Target, a zinc finger CGNR domain-containing protein from Actinomycetes: MPTITTRTDQEASVPAPAAALVDLLNSRAYAIHADKLDNPELVTDLLRPFGQEDGEPSPRRLDLVRALRADLMDLVAAGDPADAAQDWAAFTGRTSSVTFQQDFSTPGHVRLRQVSGDPVVGGITLDVAALVTAGTWSRLRICANDVCRRVFYDTTRSRTRRWHSYEICGNRNNVAAYRARTARSSATPDAQH

Starting binder, a 94-residue minibinder: SVLEELRAIFREIQRHPYGPAGERAMDELREMLEEQIDGLEQAIRERTRQVAAAQAAGDTERAARLQAELRALEYAWEQFNGLLGQLHDFKRSL

Folding the sequences together gives this model.
């Protein structure tokens, strides 16, 4: 089970399951970024948080991970799971190859021990389950700067973050909005400057 | 190039970052970077629309040319954003 550290909004860190999922989602091809799952120098380290061992992932594993990554992108874009019940029901079917059994053998703890399916697919599935169970799936968001489109995890207390970095993407949006308001004010019949 | 000029300005700031002069220099560099990025984003949005229109029209030669232009703009956007991110990280480290 992942552990969530409670702190002030400005000091909150990204939980380990979320950080791994963010990296997986941002491994997709988008803008100038090539798909990192196609890069043998990067792929093993990218999948290591999900249980990938040393050595190259098999082609079958990579096909499964690409399909799962695409499904997860759709689920992130859908926002709050309550608003996407049909998509989440379908996700249950797409992850049906991985099964788990509860394990209480360590006193005071419970673990989900994988019984079937690809270990990396199972690791991804457990991280998704951790965020859903914690009620934090909707903190995974796509940057509102449509040129950027990077996935990030919103650590703000009120879940109001729209950009992966305010300084890089958000601040420029505020300046553009100011310039647009100023231009509209100047476009009245009396002045156009 | 403009990118190399802004990189040189950042290196000078890193040598003398403190006091009102350092803060002004960082603000001025941030503003210059943001202006470049804003222009690139507008051009990227326009080229993206043009690629979609050329693809919908079946004009594969125009689509390929526009995609090459779009890729060059996206590469430049990444370079300027990389520098802006470095400036923000440096400012926080002070």
């Amino acid at each position: 089970m992942p552990t969530i550290t409670t702190r002030t909004d400005q000091e909150a860190s990204v939980p380990a399951p979320a950080a791994a999922l963010v990296d997986l989602l941002n491994s997709r091809a988008y803008a100038i970024h090539a798909d990192k799952l196609d890069n043998p120098e990067l792929v093993t380290d990218l999948l290591r948080p999900f249980g990938q061992e040393d050595g190259e992932p098999s082609p079958r594993r990579l096909d499964l991970v690409r399909a799962l990554r695409a499904d997860l992108m759709d689920l992130v874009a859908a926002g709050d799971p309550a608003d996407a019940a049909q998509d989440w029901a379908a996700f249950t079917g797409r992850t049906s190859s991985v099964t788990f059994q509860q394990d209480f053998s360590t006193p005071g703890h419970v673990r989900l021990r994988q019984v079937s399916g690809d270990p990396v697919v199972g690791g991804i599935t457990l991280d998704v389950a951790a965020l859903v169970t914690a009620g934090t799936w909707s903190r995974l968001r796509i940057c509102a700067n449509d040129v950027c489109r990077r996935v990030f995890y919103d650590t703000t207390r009120s879940r109001t973050r729209r950009w992966h970095s305010y300084e890089i993407c958000g601040n420029r949006n505020n300046v553009a909005a100011y310039r647009a308001r100023t231009a509209r004010s100047s476009a009245t019949p009396d002045a156009q400057h | 190039s403009v990118l190399e000029e802004l990189r040189a300005i950042f290196r000078e700031i890193q040598r003398h970052p403190y006091g009102p002069a350092g803060e002004r220099a960082m603000d001025e560099l941030r503003e210059m970077l943001e202006e470049q990025i804003d222009g690139l984003e507008q051009a990227i949005r326009e080229r993206t629309r043009q690629v979609a229109a050329a693809q919908a029209a079946g004009d594969t030669e125009r689509a390929a040319r526009l995609q090459a232009e779009l890729r060059a703009l996206e590469y430049a956007w990444e370079q300027f954003n990389g520098l802006l991110g470095q400036l923000h990280d440096f400012k926080r480290s002070l």

All structures and outcomes here are computed predictions, not measurements, and real binding may differ.

The site on the target has three parts: a loop carrying Ala31, Ile32 and His33, a second loop from Asn145 to Arg150 that presents the hydrophobic Val147, and a helical stretch bearing Glu167, Ile168, Arg172, Val175 and Arg179. Binder helix 2 faces the second loop and the arginines of that stretch, while helix 3 runs across all three parts. Each step mutates the reference, meaning the best binder so far, initially the starting design.

## Step 1: Ala8 to Arg, Asp38 to Glu, Glu41 to Met

This triple variant is predicted to lose affinity. In the reference, binder Asp38 forms salt bridges with target Arg172 and Arg179. Binder Glu41 also pairs with Arg172, hydrogen bonds to target Asn145 and rests against Val147, while binder Ala8 makes no lasting contact. The variant cannot be placed reliably on the target. Methionine's lack of charge is a plausible cause, but the three effects cannot be separated.

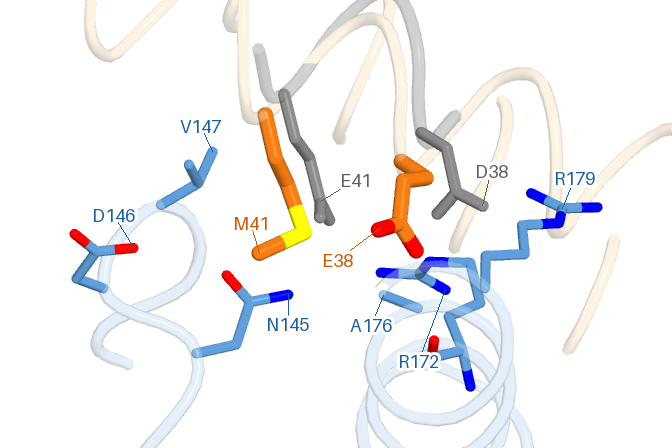
Glu41 to Met and Asp38 to Glu, overlaid on the reference pose near target Asn145, Arg172 and Arg179, with old side chains gray, new ones orange and target residues blue. Dashes in these pictures mark polar contacts in a single prediction; the text follows the consensus of the predictions, so the two can differ.

## Step 2: Asp38 to Glu, Glu74 to Ile, Glu78 to Asp

All told, this variant is expected to bind more weakly. Besides altering the Asp38 salt bridge position, it replaces binder Glu74, which touches target Ala31, and binder Glu78, which lies against target Ile32 and hydrogen bonds to His33. No dependable pose emerges. Two of the swaps keep the charge but change its reach, which may matter, though neither is tested alone.

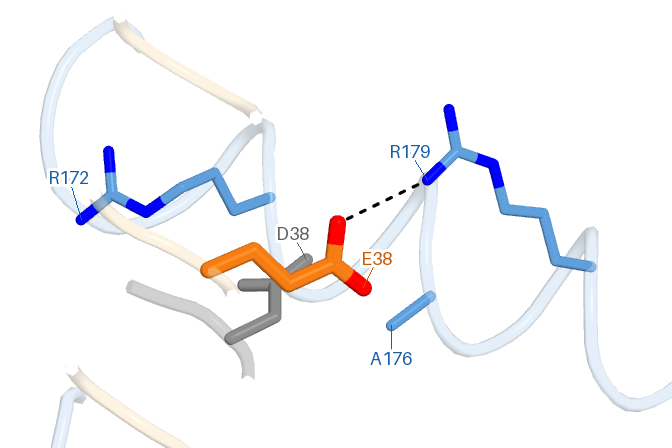
Asp38 to Glu beside target Arg172, Ala176 and Arg179.

## Step 3: Trp77 to Phe

The predicted interface for Trp77 to Phe is likely worse than that of the reference. The binder's tryptophan covers target Val147 and Cys148, and with phenylalanine the binding geometry is uncertain. A single ring probably covers too little of this nonpolar patch.

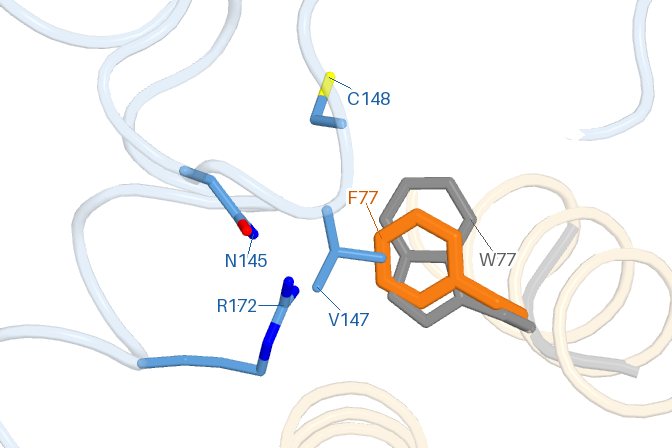
Trp77 to Phe, overlaid on the reference pose near target Val147 and Cys148.

## Step 4: Glu34 to Gln

With Glu34 to Gln, computed affinity worsens. Binder Glu34 hydrogen bonds to target Asn171 and lies along Arg172. The variant has no clear placement. Glutamine is similar in size and can still hydrogen bond, so losing the negative charge beside Arg172, with nothing gained in exchange, may be the cost.

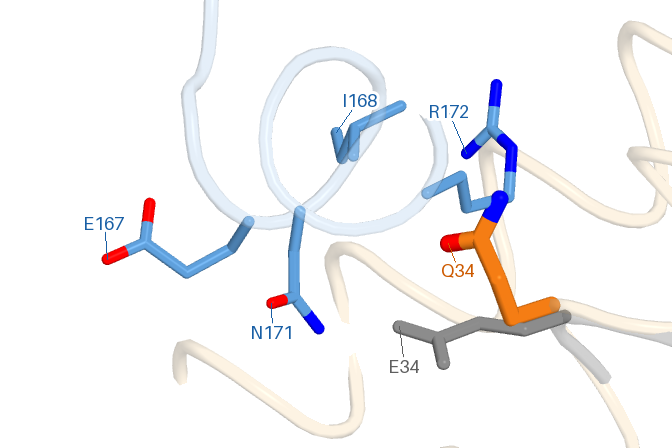
Glu34 to Gln, overlaid on the reference pose near target Asn171 and Arg172.

## Step 5: Arg45 to Trp

Introducing Arg45 to Trp is expected to make binding weaker. Binder Arg45 forms a salt bridge with target Asp146 and leans on Val147. The variant's contacts are unresolved, but tryptophan cannot supply that charge pair, and its rigid ring may fit poorly in place of a flexible chain.

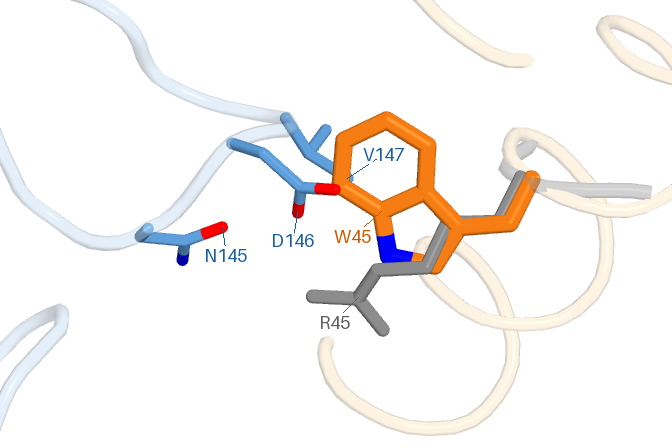
Arg45 to Trp, overlaid on the reference pose near target Asp146 and Val147.

## Step 6: Glu41 to Lys

The Glu41 to Lys variant loses predicted affinity. Binder Glu41 links target Asn145 and Val147 in the loop with Arg172 in the helix, and the lysine variant finds no convincing pose. Reversing the charge presumably turns attraction to Arg172 into repulsion.

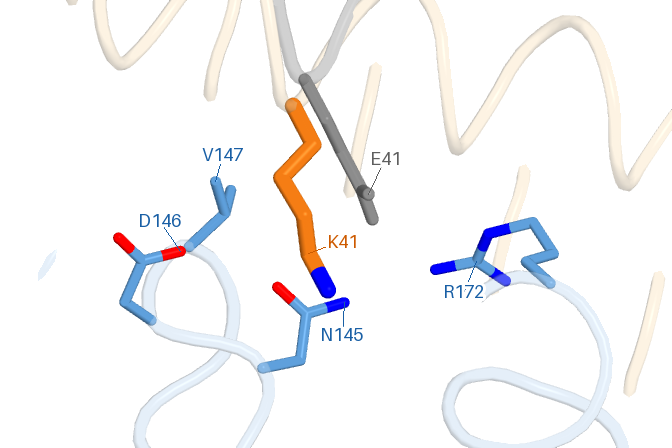
Glu41 to Lys, overlaid on the reference pose near target Asn145, Val147 and Arg172.

## Step 7: Glu74 to Ile

Overall, the Glu74 to Ile variant is modelled as binding more weakly. Binder Glu74 sits against target Ala31, which might seem a good partner for isoleucine, yet the variant cannot be positioned with confidence. That contact does not explain the loss. The mutation is unfavorable alone, so it may have contributed in step 2.

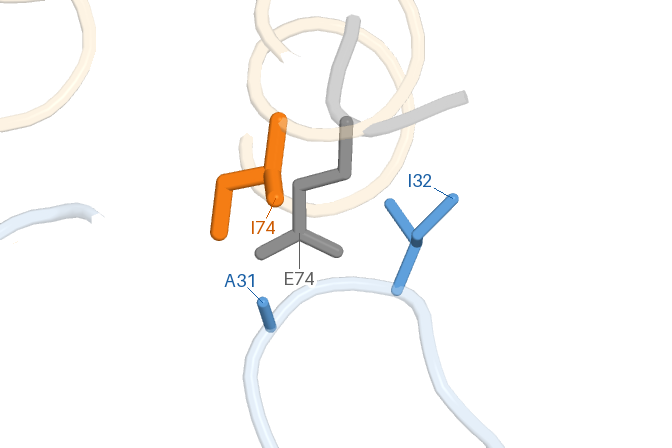
Glu74 to Ile beside target Ala31 and Ile32.

## Step 8: Arg71 to Tyr

The predicted interface for Arg71 to Tyr is far better than that of the reference. Binder Arg71 only grazes target Ile32, whereas tyrosine settles against it, probably because a flat ring offers this hydrophobic residue a better surface. The binder also shifts, and its Glu74 gains a salt bridge with target Arg149, so part of the benefit may be indirect. This variant becomes the reference.

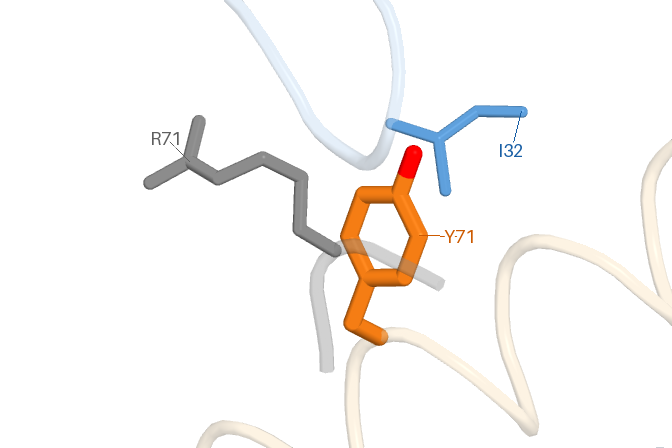
Arg71 to Tyr beside target Ile32.

## Step 9: Ile44 to Met

With Ile44 to Met, computed affinity worsens sharply. Binder Ile44 presses against target Val147, and the methionine variant has no trustworthy pose. Both residues are hydrophobic, which suggests that shape matters here: compact, branched isoleucine may fit the valine better than a longer, more flexible chain.

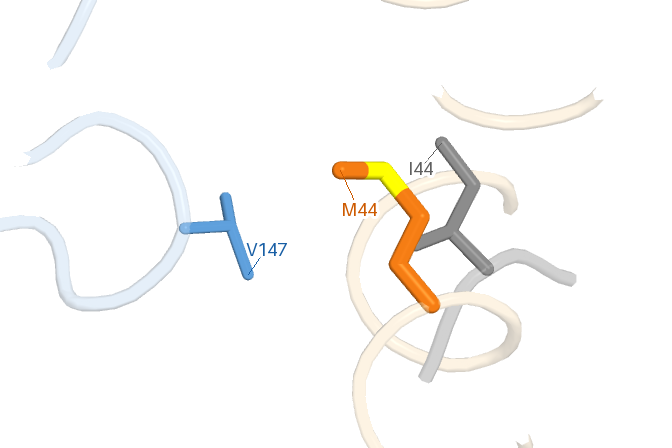
Ile44 to Met beside target Val147.

## Step 10: Val2 to Asn, Ile37 to Tyr, His88 to Asn

Adding these three mutations is predicted to weaken binding. Binder position 2 has no lasting target contact either way. Tyr37 keeps the isoleucine's contact with target Arg172 and also reaches Ile168. Binder His88 lies against target Glu167, but Asn88 only brushes Glu167 and Ile168.

Elsewhere, binder Glu34 gains a salt bridge with target Arg179, and binder Asn81 loses its packing against Ile168. Looser contact along helix 3 may outweigh the gains, although no single mutation can be blamed.

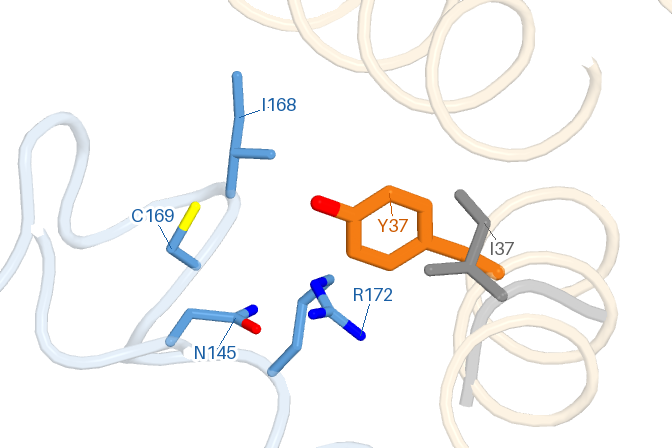
Ile37 to Tyr beside target Ile168 and Arg172.

## Step 11: Glu34 to Pro, Arg45 to Met, Tyr75 to Phe

This variant is predicted to lose a great deal of affinity. In the reference, binder Glu34 touches target Arg172, binder Arg45 pairs with target Asp146, and binder Tyr75 meets target Ile32. The variant's placement is uncertain. Proline may distort helix 2, methionine cannot form the salt bridge, and phenylalanine drops a hydroxyl. Any of these could contribute.

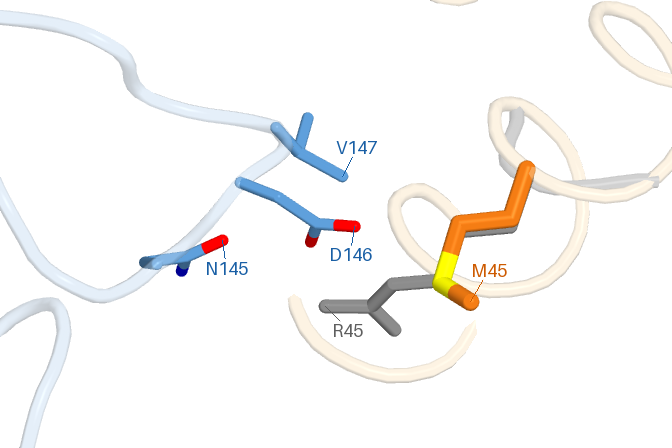
Arg45 to Met, overlaid on the reference pose near target Asp146 and Val147.

## Step 12: Met32 to Gln, Glu34 to Tyr, His88 to Ile

All told, this variant is expected to bind more strongly. Binder Tyr34 keeps the contact with target Arg172 and adds hydrogen bonds to Asn171 and the backbone of Glu167. Binder Ile88 touches both target Glu167 and Ile168, where histidine meets only Glu167. Position 32 makes no lasting contact before or after. The pose shifts, and binder Asn81 eases away from Ile168.

Unlike glutamine in step 4, tyrosine may repay the lost charge with a ring against the arginine and a longer reach for hydrogen bonds. The credit still belongs to the set, and all three mutations enter the reference.

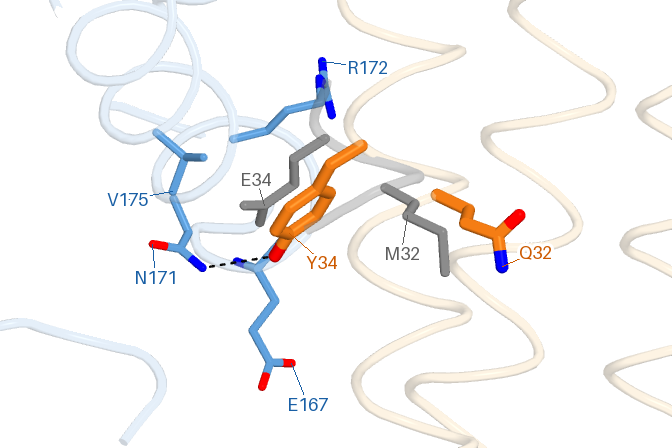
Glu34 to Tyr and Met32 to Gln, shown with target Glu167, Asn171, Arg172 and Val175.

## Step 13: Tyr75 to Asp

The modelled interface for Tyr75 to Asp is likely worse than that of the reference. Binder Tyr75 rests on target Ile32, which aspartate hardly reaches. A short, charged side chain probably leaves this hydrophobic residue less well buried.

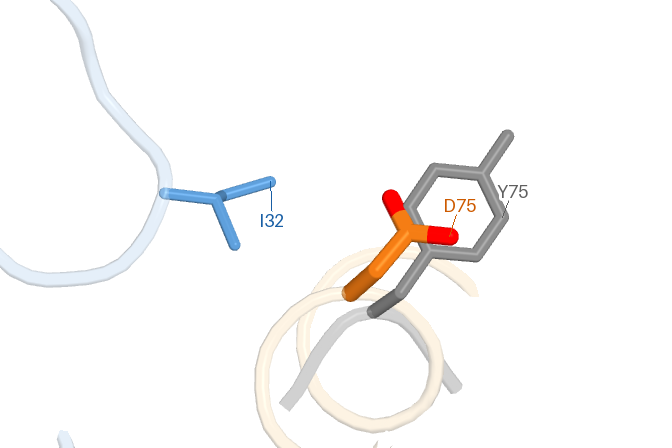
Tyr75 to Asp beside target Ile32.

## Step 14: Asn81 to Thr

With Asn81 to Thr, computed affinity improves greatly. In the reference, binder Asn81 only skims target Ile168 and Arg172, whereas threonine fits against Ile168. Its methyl group plausibly suits that nonpolar side chain better than an amide does. The mutation is carried forward.

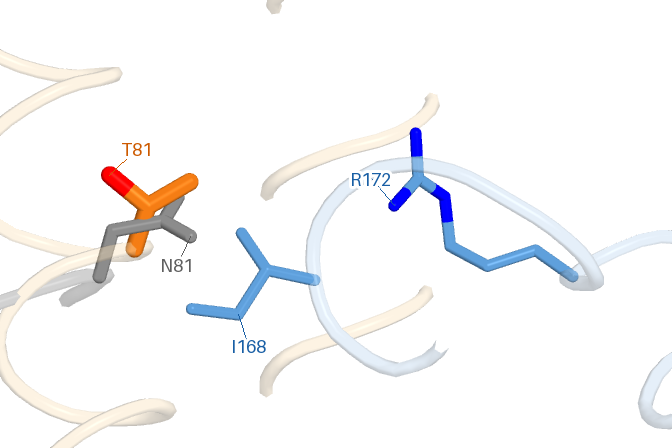
Asn81 to Thr beside target Ile168 and Arg172.

## Step 15: Tyr34 to Arg, Glu35 to Arg, Arg92 to Glu

Adding these mutations is expected to make binding much weaker. In the reference, binder Tyr34 hydrogen bonds to the backbone of target Glu167 and lies against Arg172 and Val175. Binder Glu35 is just within reach of target Arg179, and binder Arg92 forms a salt bridge with Glu167. No reliable pose is found for the variant. Each mutation would bring like charges together, so repulsion is a reasonable explanation, along with loss of the tyrosine ring. The reference is unchanged.

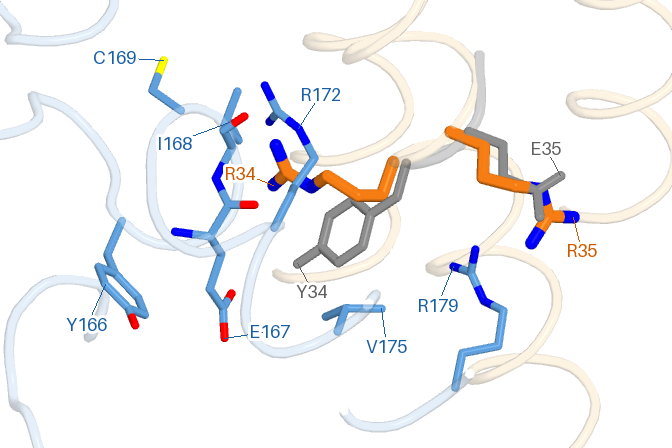
Tyr34 to Arg and Glu35 to Arg, overlaid on the reference pose near target Glu167, Arg172 and Arg179.

## The best design

The step 14 variant ranks highest: SVLEELRAIFREIQRHPYGPAGERAMDELREQLYEQIDGLEQAIRERTRQVAAAQAAGDTERAARLQAELYALEYAWEQFTGLLGQLIDFKRSL

It differs from the start by Met32 to Gln, Glu34 to Tyr, Arg71 to Tyr, Asn81 to Thr and His88 to Ile. Its interface is modelled with confidence, and its predicted binding is far better than that of the starting design.

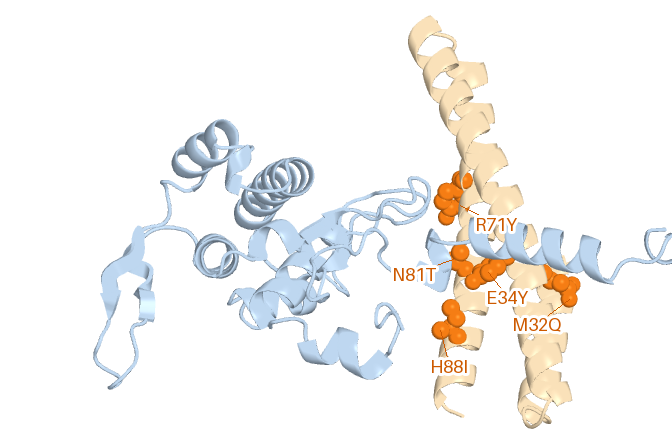
The final complex, with the target pale blue, the binder pale orange and side chains that differ from the start as orange spheres.

## What this target wants

On binder helix 2, the predictions favor complementary charges: acidic Asp38 and Glu41 facing target Arg172, and basic Arg45 facing target Asp146. Among them, branched Ile44 fits target Val147, while binder Ile37 and the aromatic Tyr34 lie against Arg172.

On helix 3, they favor well-fitted cover for the target's hydrophobic residues: the rings of Tyr71 and Tyr75 on Ile32, the large Trp77 on Val147 and Cys148, and Thr81 with Leu84 on Ile168. Tyr71 and Thr81 each bring a large predicted gain as single mutations. Around this core, binder Glu74, Glu78 and Arg92 pair with target Arg149, Arg150 and Glu167 respectively, and binder Ile88 rests on Glu167. Support for Tyr34 and Ile88 comes only from combined mutations.

The predictions disfavor removing or reversing the paired charges, shrinking the aromatic residues at binder positions 75 and 77, and replacing Ile44 with a flexible methionine. Even chemically mild swaps can lower predicted affinity at this site, so shape and reach appear to matter alongside charge.